# Designing a minibinder against TsaE

The target is TsaE, a tRNA threonylcarbamoyladenosine biosynthesis protein from Flavobacteriales: MEIVIGELSELKAKVTQIIKELPQGLIVVDGAMGAGKTTLIAEICRQLDVTDEPMSPTYPIINEYYSSSYGSIYHIDCYRLESEAEAQNIGMEDYLYSGSYCFVEWADNIKKLLPDNYVRVIVQARENIRIITIDK

The starting binder has 83 residues: MKSKEELIELGKKLIDELVEKYLKEKGITIEEANPIQPIPLGEDVLYVTFNVKSKDYHITFIVKIIQDGNNLTITPKVKKVKK

Here is the predicted structure of the unmutated complex.
């Protein structure tokens, strides 16, 4: 499934459509640096009723939010992760396999830890638009 | 060696035991629960996960099963997050 976001003002309406395709569980969000992955995840989390404003993860690899509707929601950014052993040492598997909404950026850095099946969201920047592909 | 279906049934039984023990020890009553979720990684690793809500907490129960030939390694975990 493919969804086009022509400008930032469309983000909220398009994310409402995207969420209908995102079952609870692990969701890998792929895309180049600056493609808009973190912005997309922040709006998704907001529409999943998290109690705090989602933020781009800068220091902690694992960000944990609470939703009255869905319980714990996780946002994991593997960009600064040095090894899969580091991921195991901090208990990342507990979040990946929690059954909760778990959004992972830069998941190639933890490829061996990923379950057999997960939803993949691909964010592509093309000139002034974003193309969002959902691969189930 | 156990089949995938046999590992799932074992994992569900172990989750039930883990939940019963934990709630009794902590004096916690479950108000809401998701279905128990088996989450496999290949043929030899299985996570069985159960998410519940109590008055004050969201609690995740996980049983990890690693099968190596006829040997099983079973690791239970409980994560509690305050609402």
């Amino acid at each position: 499934m493919e969804i086009v976001i022509g400008e930032l003002s469309e983000l909220k309406a398009k994310v409402t459509q995207i969420i209908k395709e995102l079952p609870q569980g692990l969701i890998v969000v792929d895309g180049a640096m600056g493609a808009g992955k973190t912005t997309l995840i922040a709006e998704i989390c907001r529409q999943l009723d998290v109690t705090d404003e989602p933020m781009s993860p800068t220091y902690p690899i694992i960000n944990e939010y609470y939703s009255s509707s869905y319980g714990s929601i996780y946002h994991i950014d593997c960009y600064r992760l040095e090894s899969e052993a580091e991921a195991q040492n901090i208990g990342m598997e507990d979040y990946l396999y929690s059954g909760s909404y778990c959004f992972v950026e830069w998941a190639d850095n933890i490829k061996k830890l990923l379950p057999d099946n997960y939803v993949r969201v691909i964010v592509q920047a093309r000139e002034n638009i974003r193309i969002i592909t959902i691969d189930k | 060696m156990k089949s995938k279906e046999e590992l799932i049934e074992l994992g569900k039984k172990l989750i039930d035991e883990l939940v019963e023990k934990y709630l009794k020890e902590k004096g916690i009553t479950i108000e809401e629960a998701n279905p128990i979720q088996p989450i496999p990684l290949g043929e030899d690793v299985l996570y069985v996960t159960f998410n519940v809500k109590s008055k004050d907490y969201h609690i995740t129960f996980i049983v990890k099963i690693i099968q190596d030939g006829n040997n099983l390694t079973i690791t239970p975990k409980v994560k509690k997050v305050k609402k």

The site spans the target's strand and loop residues from E64 to Y74, the stretches E93 to S100 and K112 to D116, and Q24. The binder faces it mainly with its strands.

Structures and outcomes are computed, not measured, so each binding change is a model's prediction about that variant's interface. Every step alters the binder and is compared with the baseline, the best design so far.

## Step 1: L41Y and H58F

What do aromatic substitutions on strands 2 and 4 achieve?

Result: The pair is predicted to improve binding and becomes the baseline. Where L41 only grazes the target, Y41 rests against its Y97, K112, L113 and L114 and hydrogen-bonds to the K112 backbone. F58 trades histidine's hydrogen bonds with target S72 for packing against Y66. Fuller packing may help at either position.

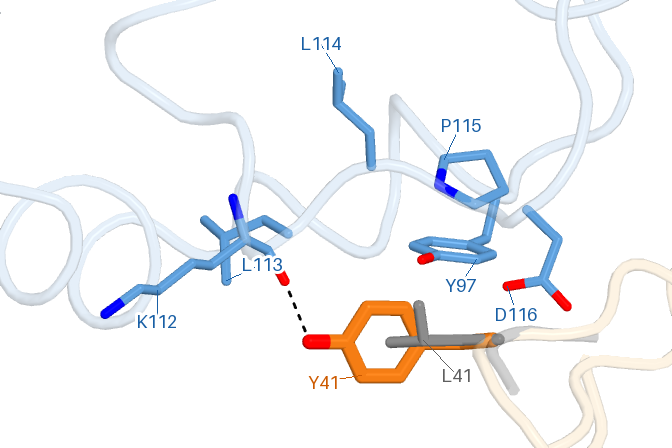
L41Y near target Y97 and K112 to D116, with the old side chain gray, the new orange and target residues blue. In every panel, a dashed line is a polar contact in that particular model; the text follows the consensus of the predictions, so the two can differ.

## Step 2: Y41F and V81P

What follows from removing a hydroxyl and putting proline in strand 5?

Result: This is predicted to be harmful. F41 loses the target's L113 and the hydrogen bond to K112. P81 gives up valine's packing against target M55, and binder K79 loses its salt bridge to target E64. Either substitution could be responsible.

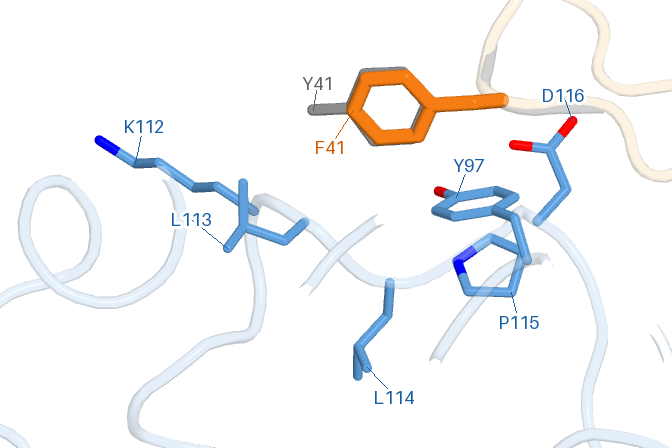
Y41F beside target Y97, K112 and L113.

## Step 3: K53D and K77M

How does the binder fare without these lysines?

Result: The substitutions are predicted to impair binding severely, and the model cannot place the binder reliably. In the baseline, K53 merely brushes target S68, while K77 forms a salt bridge with target D94. Uncharged methionine cannot do that, though D53 may share the blame.

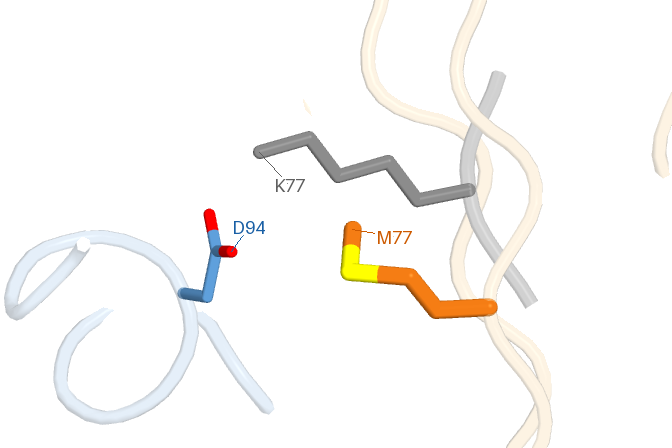
K77M beside target D94.

## Step 4: Y41R and N70D

What about arginine on strand 2 and aspartate in a loop?

Result: Predicted to be highly advantageous, this pair becomes the baseline. Like tyrosine, R41 lies against target Y97, L113 and L114. It also forms a salt bridge with E93 and hydrogen-bonds to Y97 and the L113 backbone, while binder Y47 and K64 lose their polar links to E93. Binder position 70 makes no lasting contact before or after, so arginine's long stem and charged tip are the likelier cause.

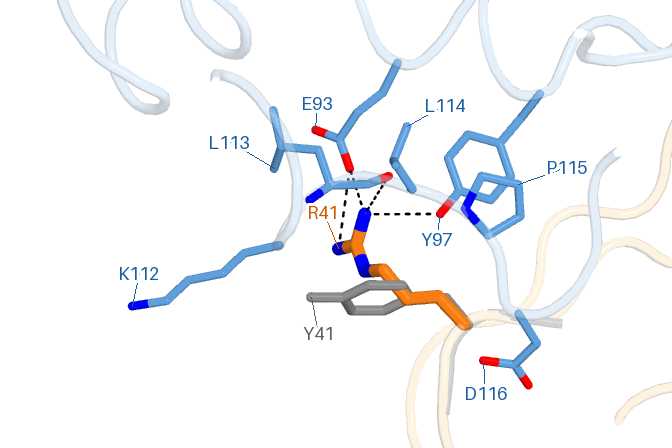
Y41R among target E93, Y97, L113 and L114.

## Step 5: R41E and T49I

What does a charge reversal do alongside a more hydrophobic strand 3?

Result: The combination is predicted to be very damaging, with no dependable pose. Glutamate would face the like charge of target E93, and isoleucine removes a hydroxyl where T49 meets target S98. Repulsion is plausible but not isolated.

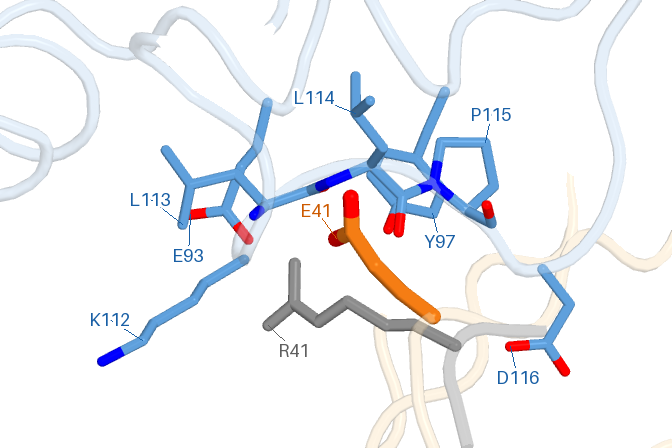
R41E overlaid on the baseline's pose, near target E93 and Y97.

## Step 6: Y47N

How does a smaller polar residue fare on strand 3?

Result: Y47N alone is predicted to impair binding greatly. N47 still touches target Y97, but binder R41 stops packing there, K77 stops packing against target D94, and K53 loses its hydrogen bond to target S69. The tyrosine may help position its neighbors.

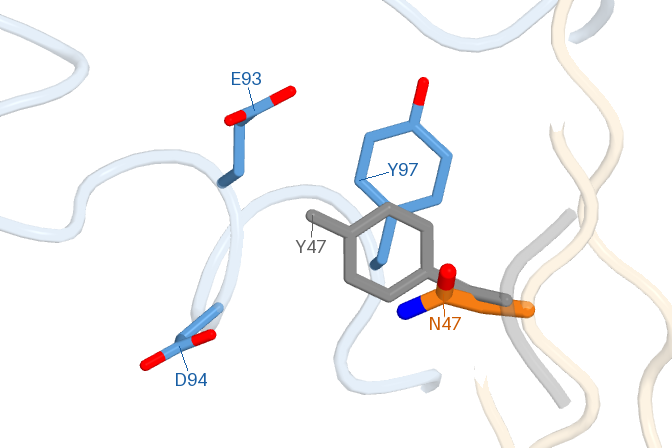
Y47N near target E93, D94 and Y97.

## Step 7: Y47F and K79Q

What happens with conservative substitutions on strands 3 and 5?

Result: They are predicted to be very harmful, leaving the binder's placement uncertain. F47 retains the ring that met target Y97 but lacks the hydroxyl, and Q79 lacks the charge that paired with target E64. Their effects cannot be separated.

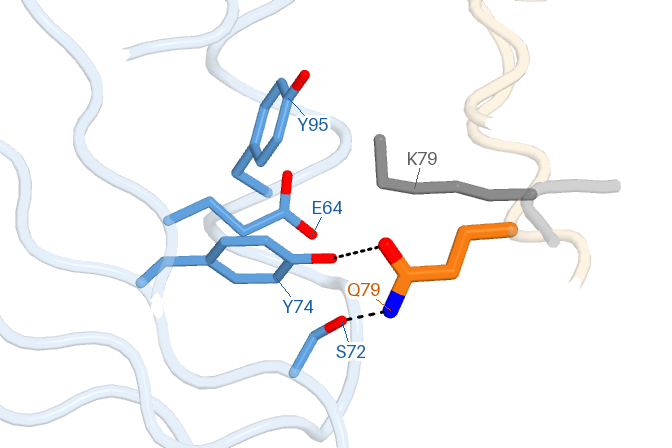
K79Q near target E64, Y74 and Y95.

## Step 8: P40L and R41Y

What comes of returning tyrosine to strand 2, beside a leucine?

Result: Binding is predicted to be badly impaired, and no reliable pose emerges. Y41 cannot reproduce arginine's salt bridge with target E93. Since tyrosine did allow a pose earlier, L40 may add to the harm, perhaps by disturbing the backbone hydrogen bond to target D116.

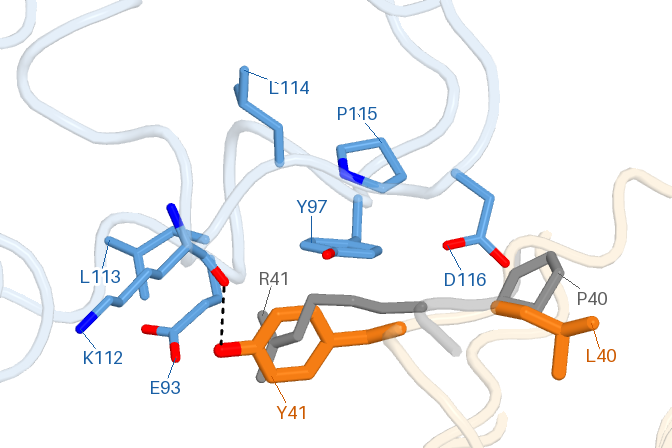
P40L and R41Y near target E93, Y97 and D116.

## Step 9: K64Y

What does another ring on strand 4 do?

Result: K64Y is predicted to be harmless but brings no gain, so it is not kept. Binder K64 by now only skims target E93, and Y64 finds no lasting partner. Binder Y47 picks up target E93 and D94, without evident benefit.

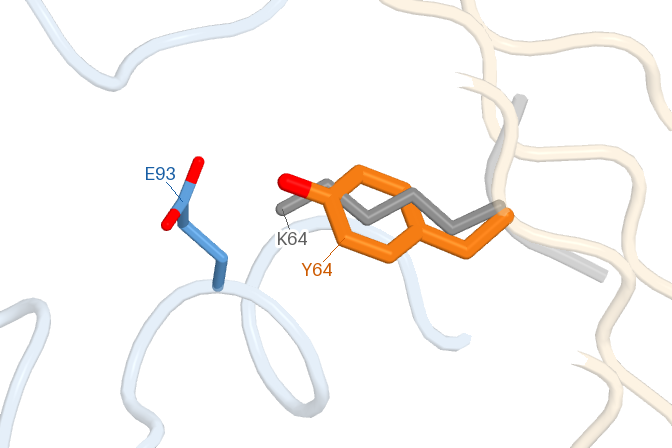
K64Y near target E93.

## Step 10: N51H

How does histidine compare with asparagine on strand 3?

Result: N51H is predicted to be helpful and joins the baseline. Histidine preserves the hydrogen bond to the target's S98 backbone, adds one to Q24, and lies against G99 and S100. A polar ring seems to suit this loop because it can both bond and pack. Binder Y47 also gains a hydrogen bond to target D94.

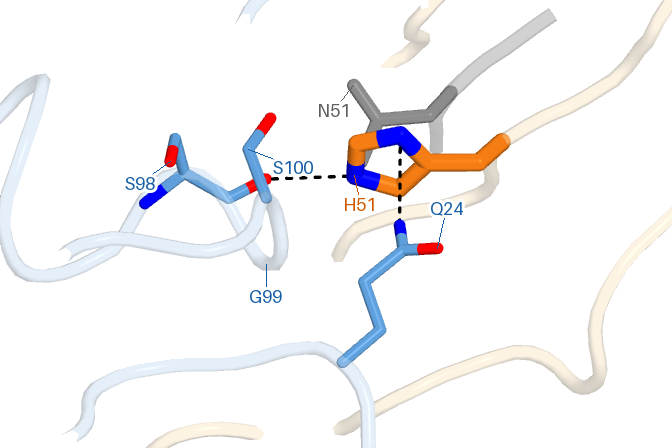
N51H among target Q24, S98, G99 and S100.

## Step 11: I39Y and R41W

What do bulky rings on strand 2 bring?

Result: Together they are predicted to be severely damaging, and the pose becomes unreliable. Tryptophan cannot form R41's salt bridge to target E93, and tyrosine may crowd the spot where I39 fits against target Y97 and P115.

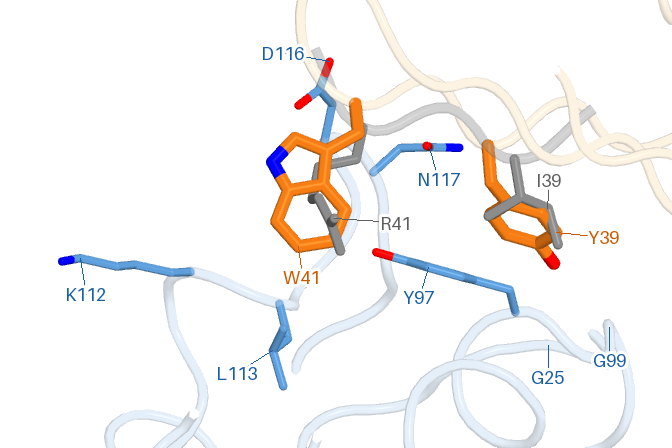
I39Y and R41W near target Y97, L113 and D116.

## Step 12: Q37R and F58K

How does extra positive charge on strands 2 and 4 play out?

Result: This is predicted to impair binding sharply. R37 hydrogen-bonds to the target's Q24 backbone, which Q37 hardly reached. K58 bonds to the backbone of target S68 and S69 but loses phenylalanine's packing against Y66. The new bonds may not repay that lost aromatic contact.

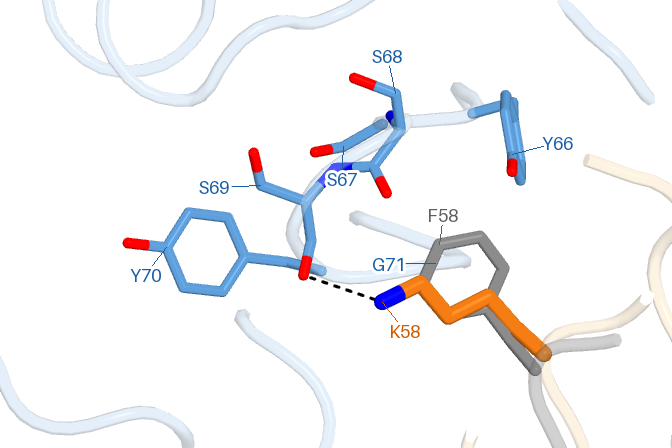
F58K near target Y66 and S68 to G71.

## Step 13: K4S and N34S

What is the effect of serines in helix 1 and a loop?

Result: The pair is predicted to be harmful. K4's salt bridge to target D116 and N34's hydrogen bond to target Q24 disappear, probably because serine is too short. Binder Y47 also loses its bond to target D94.

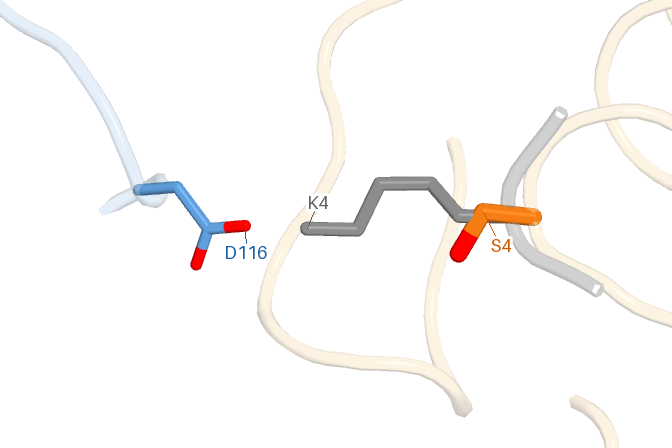
K4S near target D116.

## Step 14: N34S and Y47K

What if that loop serine accompanies a lysine on strand 3?

Result: The variant is predicted to be very damaging and has no trustworthy pose. Lysine replaces the tyrosine that packs against target Y97 and bonds to D94. N34S, which removes the partner of target Q24, was part of a milder loss in step 13, so Y47K is the stronger suspect.

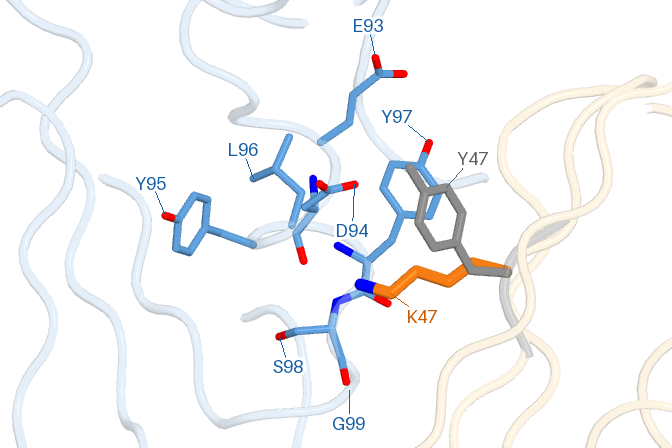
Y47K overlaid on the baseline's pose, near target D94 and Y97.

## Step 15: I39A and R41N

How do smaller side chains fare on strand 2?

Result: They are predicted to be extremely harmful, and the model settles on no convincing pose. Alanine offers less surface than isoleucine to target Y97 and P115, while asparagine lacks arginine's reach and charge for E93. Both may matter.

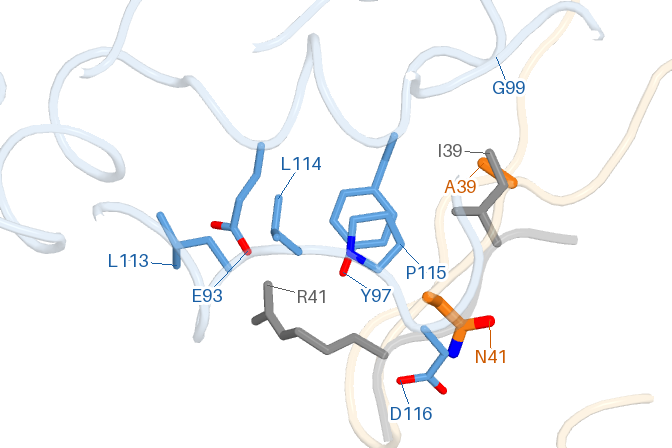
I39A and R41N near target E93, Y97 and P115.

## Step 16: I39F and G42P

What about a ring on strand 2 and proline in the following loop?

Result: Binding is predicted to be heavily impaired, with the binder's position unresolved. F39 may fit target Y97 and P115 less well than isoleucine. Proline restricts the backbone and has no amide hydrogen, which could break G42's hydrogen bond to target D116.

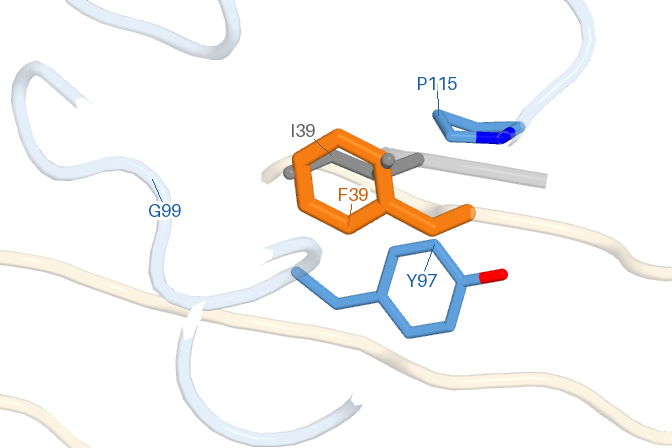
I39F near target Y97, G99 and P115.

## Step 17: V81A and K83E

How does the binder's C-terminal end respond to these substitutions?

Result: They are predicted to be damaging. A81 still touches target Y66, as valine did, while E83 drops lysine's glancing contact with it. Binder K53 loses its bond to target S69, but F58 and K82 gain packing, so the contacts give no clear explanation.

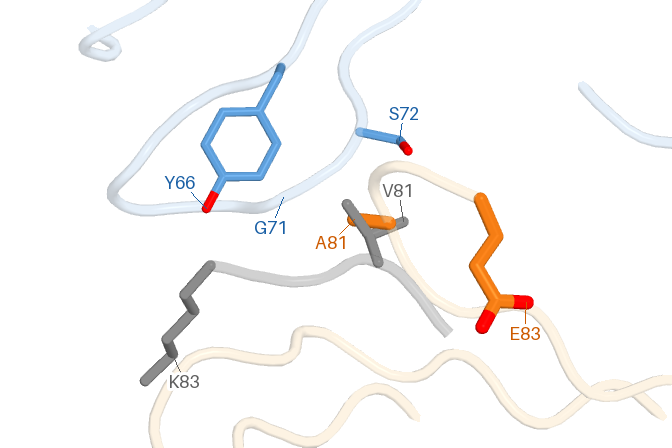
V81A and K83E near target Y66, G71 and S72.

## Step 18: P40R

What does a further arginine on strand 2 do?

Result: P40R is predicted to be tolerated, with no real advantage, and is not kept. The backbone hydrogen bond to target D116 survives. R40 adds a salt bridge to D116 as binder K4 loses its own, so the exchange may simply cancel out.

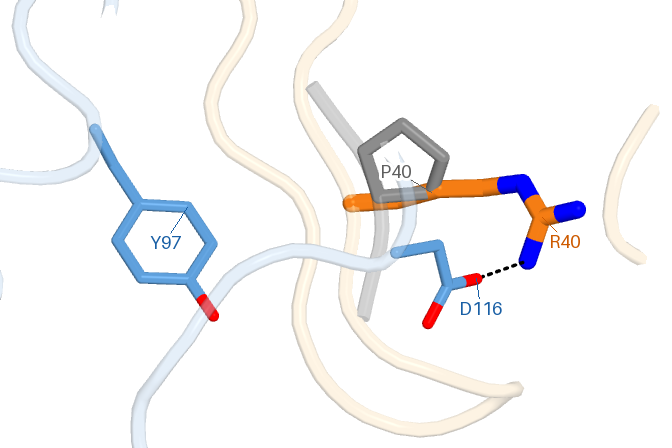
P40R near target Y97 and D116.

## What the predictions favor

The best design comes from step 10 and carries L41R, N51H, H58F and N70D. It is predicted to bind far better than the start, with a confidently modelled interface: MKSKEELIELGKKLIDELVEKYLKEKGITIEEANPIQPIPRGEDVLYVTFHVKSKDYFITFIVKIIQDGDNLTITPKVKKVKK

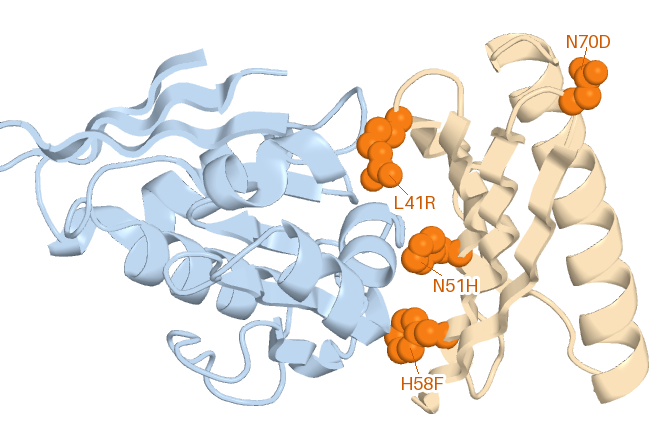
The final complex, with the target pale blue, the binder pale orange and side chains that differ from the start as orange spheres.

Around target Y97, the predictions favor binder I39 for hydrophobic packing, Y47 for a ring with a hydroxyl near D94, and R41 for a long side chain that reaches E93 with a positive charge. The binder's backbone at positions 40 and 42 holds target D116.

Farther along, they favor a polar ring, H51, against target Q24 and S98 to S100, and an aromatic ring, F58, against target Y66 and Y70. Binder K4, K77 and K79 complement the target's acidic D116, D94 and E64, although these lysines were only replaced in paired substitutions.

The predictions argue against shrinking Y47 and, less firmly because the changes came in pairs, against replacing R41, resizing I39, putting lysine at 58, or putting proline at 42 or 81. Extra contacts alone do not ensure a predicted gain, especially when they displace existing ones.